Biochemist: The target is an OmpH family outer membrane protein from a Gemmatimonadota bacterium.

Target sequence: MSISRLGAAVFLSLLITSPLAAQGTKVGFVNTAQVWAEYGPAQEATNQFQAAFAGYERELNMLRADYQQQAAQYEQQMRTMTPEARQTREQQLQNKAVELQQREQELTDLAEQRQNELYNPVLEEIRAVLEEIRVEGGYGLILDAVSQAILVADPALELTQQVLTRLQARSGSEGGT

Starting binder: MKEIRIPFLIAFFAPVMNIYEKEIKEILDNSDPGSPEAKEKLEEIAESAKRFAEFFLKQMEKLEKED

All structures and binding effects we discuss are predictions, not measurements.

What happens when the binder takes E to A at position 21 and R to K at position 51?

Structural biologist: Predicted binding is reduced. Binder position 21 makes no lasting contact either way. On the binder's second helix, R51 forms a salt bridge with target E57 and a hydrogen bond to N61. Lysine keeps the charge but loses both bonds, the likelier cause.

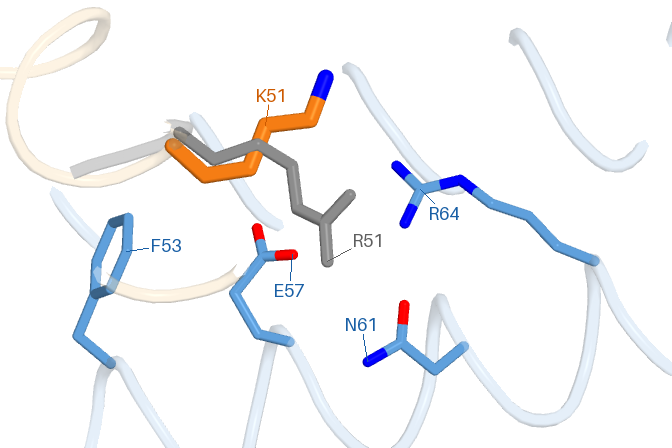
Binder R to K at position 51 near target F53, E57, N61 and R64, with the old side chain gray, the new orange and target residues blue. Only one of the repeated predictions is pictured each time, with dashes for its possible hydrogen bonds; the text follows the consensus of the predictions, so the two can differ.

Biochemist: What about E to N at position 44 and K to T at position 58?

Structural biologist: This mutant is strongly disfavored by the calculation and has no reliable placement on the target. Both original side chains only graze it, so the contacts don't explain the drop.

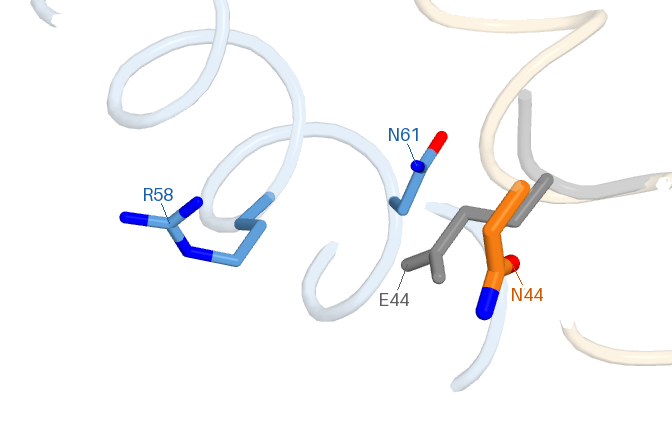
E to N at position 44, overlaid on the earlier pose, near target R58 and N61.

Biochemist: And I to V at position 19 with F to P at position 52?

Structural biologist: Expected affinity falls sharply, and the binding arrangement becomes uncertain. Binder I19 rests on target Q50, and binder F52 on target F53. Proline removes an aromatic ring and may disrupt the second helix, making it the main suspect.

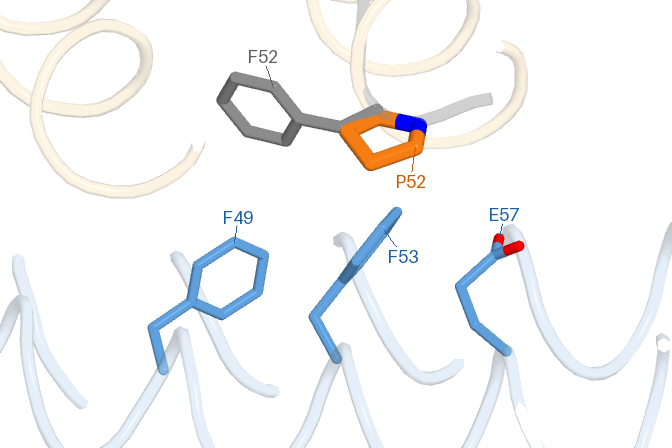
F to P at position 52 near target F49, F53 and E57.

Biochemist: How do F to T at position 8 and F to Y at position 55 fare?

Structural biologist: Predicted binding is essentially unchanged, so the start remains the running best. Binder F8, in the first helix, lies among target T32, V35, W36, Y119, L123 and I126; threonine reaches only L123. Meanwhile the hydroxyl of binder Y55 adds a hydrogen bond to target Q115. A loss and a gain may cancel.

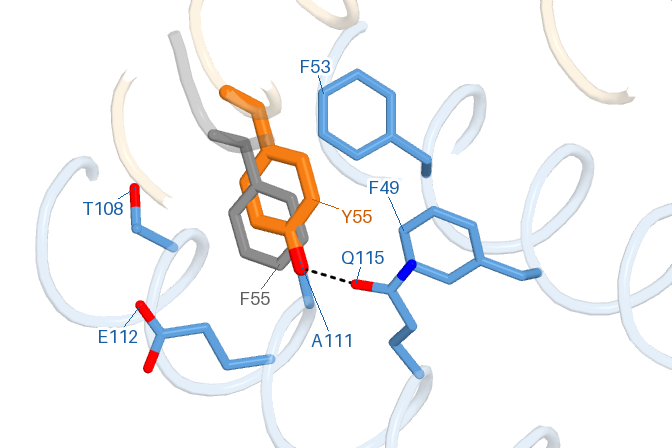
F to Y at position 55 near target F49, F53, T108, A111, E112 and Q115.

Biochemist: Take A to V at position 11, V to T at 16, E to L at 47 and F to L at 55.

Structural biologist: The mutant is predicted to bind far more weakly, with no dependable pose. Binder A11 meets target W36, V16 meets Q50, and F55 meets F49 and F53; E47 has no regular partner. Losing the ring at 55 could matter, but no change is isolated.

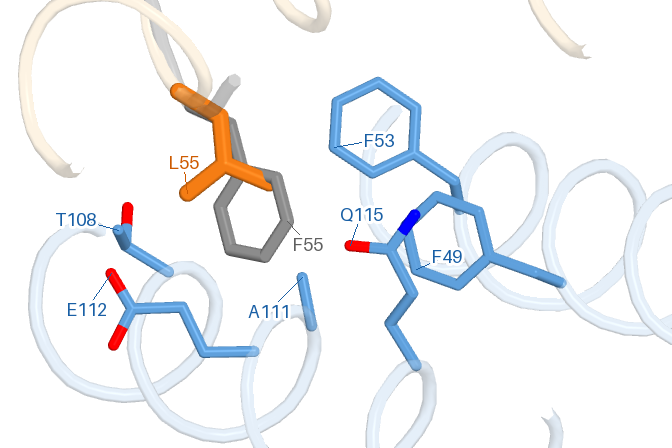
F to L at position 55 near target F49, F53, T108, A111, E112 and Q115.

Biochemist: What of I to L at position 4 and P to A at position 7?

Structural biologist: Predicted binding is improved, making this the running best. Binder L4 keeps target L123 and R127 but loses L130, while A7 meets T32 and D144 just as proline does. The contacts show no gain; perhaps leucine and alanine better support the first helix.

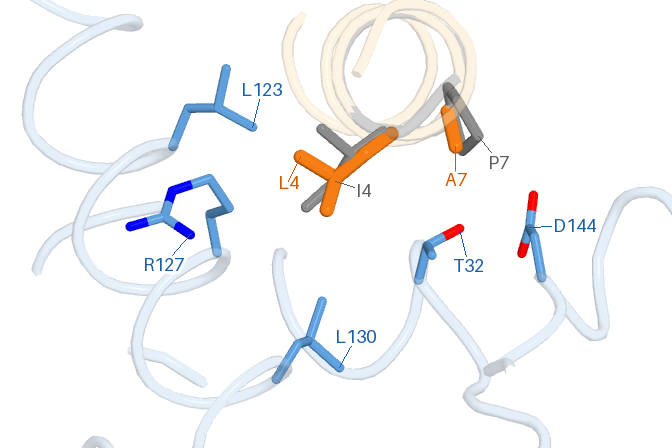
I to L at position 4 and P to A at 7 near target T32, L123, R127, L130 and D144.

Biochemist: From there, F to L at position 13 and F to Y at position 55?

Structural biologist: The pair is expected to enhance affinity and is carried forward. Binder L13 keeps target F49 but gives up Q115. Binder Y55 still lies against target F49 and F53, and hydrogen-bonds to Q115 and the A111 backbone. Tyrosine plausibly suits this partly greasy, partly polar site, though leucine may contribute.

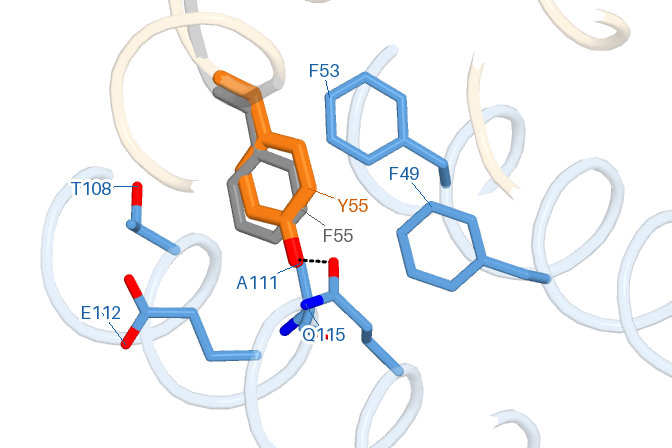
F to Y at position 55 near target F49, F53, T108, A111, E112 and Q115.

Biochemist: Then L to P at position 13 with K to E at position 62?

Structural biologist: That is computed to be very unfavorable, leaving no trustworthy pose. Proline could bend the binder's first helix where L13 meets target F49. Binder K62 forms a salt bridge with target E112, which glutamate would probably repel.

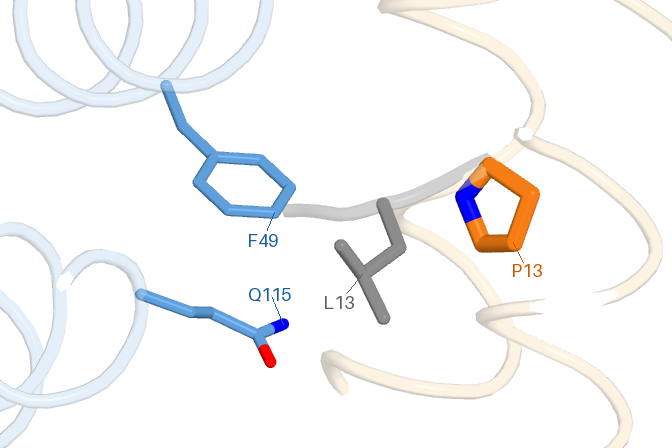
L to P at position 13 near target F49 and Q115.

Biochemist: How about L to M at position 9 and I to E at position 10?

Structural biologist: Predicted binding is greatly reduced, and the placement is unresolved. Binder L9 touches target Q115 and Y119, while I10 has no persistent target contact. Glutamate might disturb the binder's own packing, but the contacts give no clear reason.

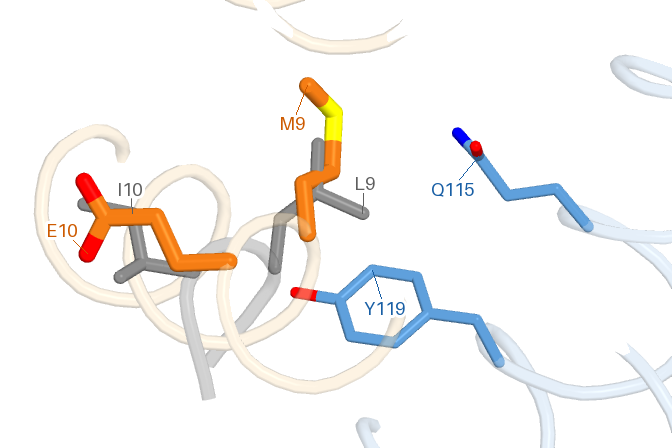
L to M at position 9 and I to E at 10, overlaid on the earlier pose, near target Q115 and Y119.

Biochemist: Consider A to K at position 11, F to Y at 12, I to L at 19 and Q to N at 59.

Structural biologist: The calculation heavily disfavors them and finds no convincing arrangement. Binder A11 and F12 both adjoin target W36, where larger, more polar groups may not fit. Shortening binder Q59 could also break its hydrogen bond to target E112. These effects can't be separated.

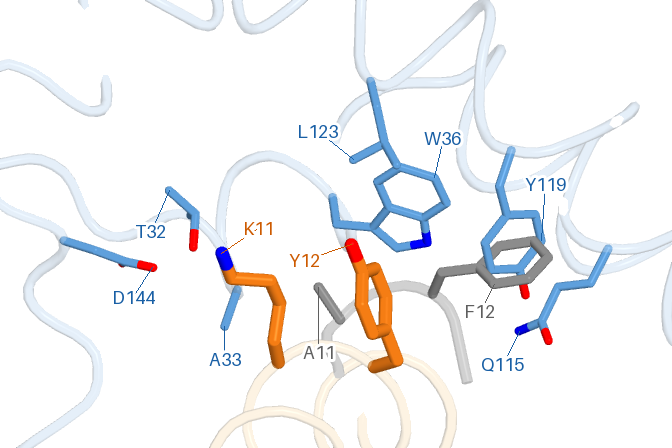
F to Y at position 12 and A to K at 11 near target T32, A33, W36, Q115, Y119, L123 and D144.

Biochemist: And E to P at position 3 with E to Q at position 23?

Structural biologist: Expected affinity stays about level, and neither change is kept. Binder position 3 stays off the interface, and Q23 merely brushes target Q50.

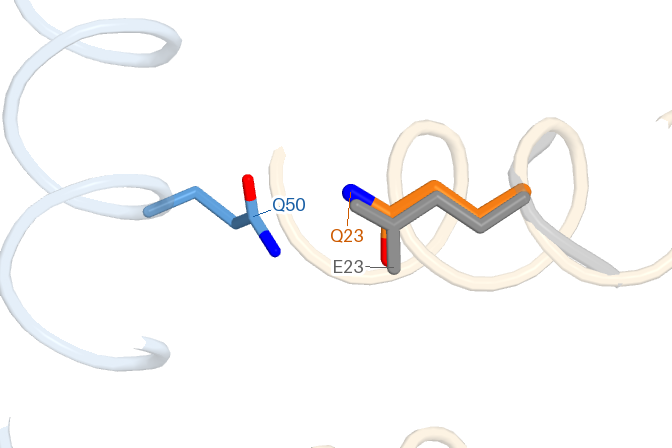
E to Q at position 23 near target Q50, with the old binder overlaid on the new pose.

Biochemist: What follows from F to L at position 8, L to M at 13, E to S at 44 and Y to Q at 55?

Structural biologist: Much weaker binding is predicted, without a credible pose. Binder F8 and Y55 both lose their rings, and glutamine cannot reproduce tyrosine's broad packing against target F49 and F53. Since threonine at 8 is tolerated alongside Y55, position 55 is the stronger suspect.

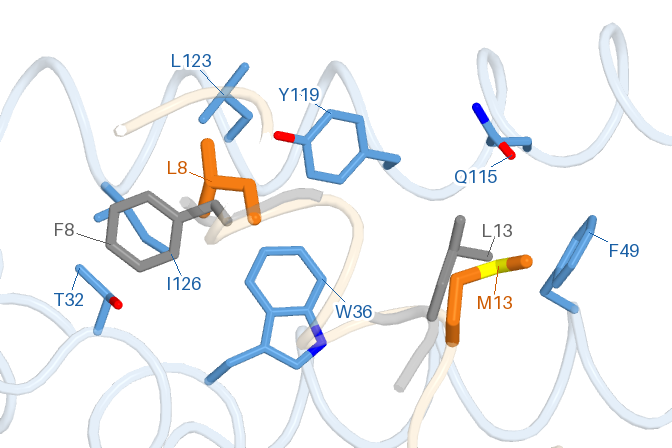
F to L at position 8 and L to M at 13, overlaid on the earlier pose, near target T32, W36, F49, Q115, Y119, L123 and I126.

Biochemist: What about F to W at position 12 and K to I at position 58?

Structural biologist: They are expected to reduce affinity substantially. Binder W12 gains a hydrogen bond to target Y119 but loses W36, A45 and the backbone bond to T46, suggesting a poor fit for the larger ring. Binder I58 also forfeits lysine's salt bridge with target E112.

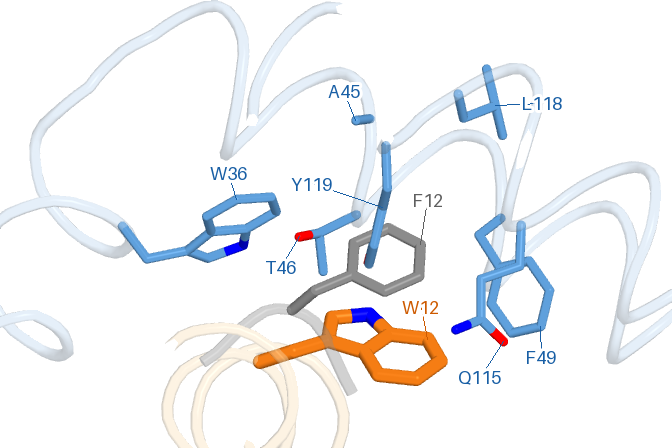
F to W at position 12 near target W36, A45, T46, F49, Q115, L118 and Y119.

Biochemist: Take L to S at position 9, P to A at 15, I to V at 19 and E to Q at 23.

Structural biologist: This mutant is predicted to bind more tightly and becomes the running best. Binder S9 trades packing for an added hydrogen bond to target Y119, and Q23 now hydrogen-bonds to target Q50. Binder A15 and V19 retain target T46 and Q50, respectively. The polar bonds and proline's removal may all help.

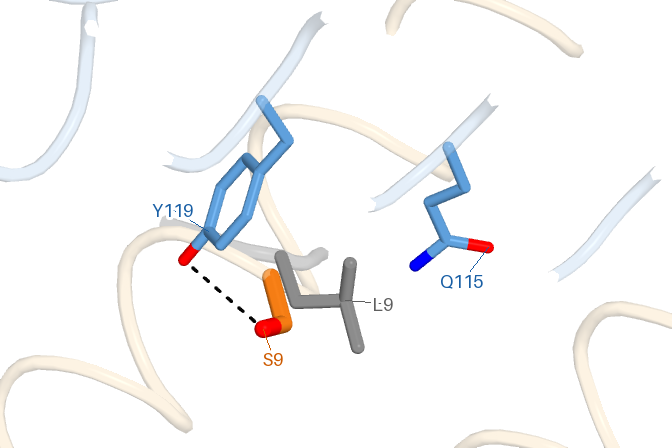
L to S at position 9 near target Q115 and Y119.

Biochemist: And A to L at position 15 with R to T at position 51?

Structural biologist: Predicted binding drops markedly, even though binder L15 reaches beyond target T46 to W36 and A37. Binder T51 loses arginine's salt bridge, by now with target E104, and Q23 loses its bond to target Q50. As with lysine, replacing R51 seems costly.

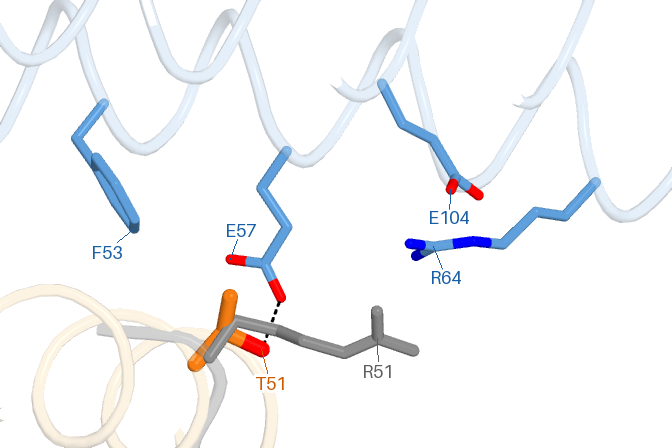
R to T at position 51 near target F53, E57, R64 and E104.

Biochemist: How do Y to H at position 20 and Q to V at position 59 fare?

Structural biologist: They are computed to be highly unfavorable. Binder H20 loses tyrosine's contact with target Q50. Binder V59 cannot replace glutamine's hydrogen bond to target E112 and only skims Q115. Either loss could be responsible.

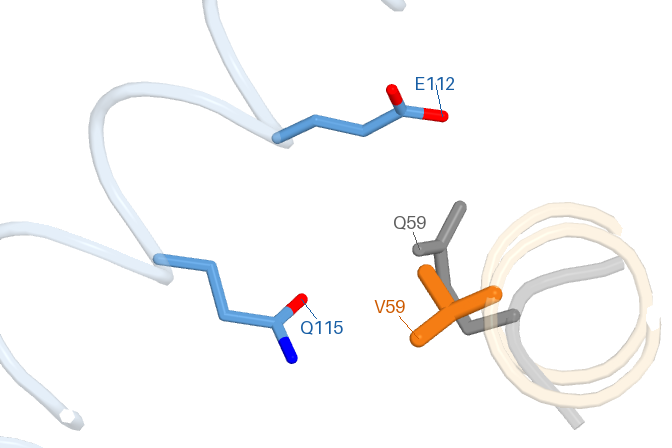
Q to V at position 59 near target E112 and Q115.

Biochemist: Which design comes out best overall?

Structural biologist: The one carrying L4, A7, S9, L13, A15, V19, Q23 and Y55. It is predicted to bind far more tightly than the start, with a confidently modelled interface.

Final binder: MKELRIAFSIAFLAAVMNVYEKQIKEILDNSDPGSPEAKEKLEEIAESAKRFAEYFLKQMEKLEKED

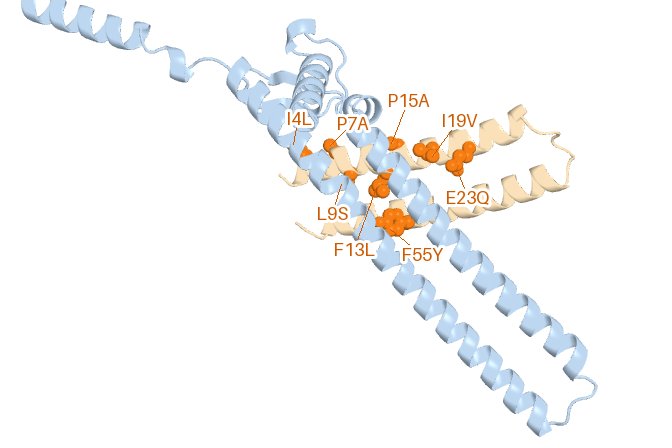
The final complex, with the target pale blue, the binder pale orange and side chains differing from the start as orange spheres.

Biochemist: What does this target want from a binder?

Structural biologist: The predictions favor an aromatic center: binder F8 and F12 around target W36 and Y119, with F52 and Y55 against target F49 and F53. Position 8 appears the most forgiving of these. They also favor leucine at binder position 4, alanine at 7, 11 and 15, and Y20 against target Q50.

Around that center, they favor polar partners: binder S9 for target Y119, Q23 for Q50, R51 for E57 or E104, Y55 for Q115, and Q59 and K62 for E112.

They argue against prolines within the helices, extra bulk at binder positions 11, 12 and 15, losing the ring at 55, and an acid facing target E112. Because every mutant combines changes, each preference remains an inference.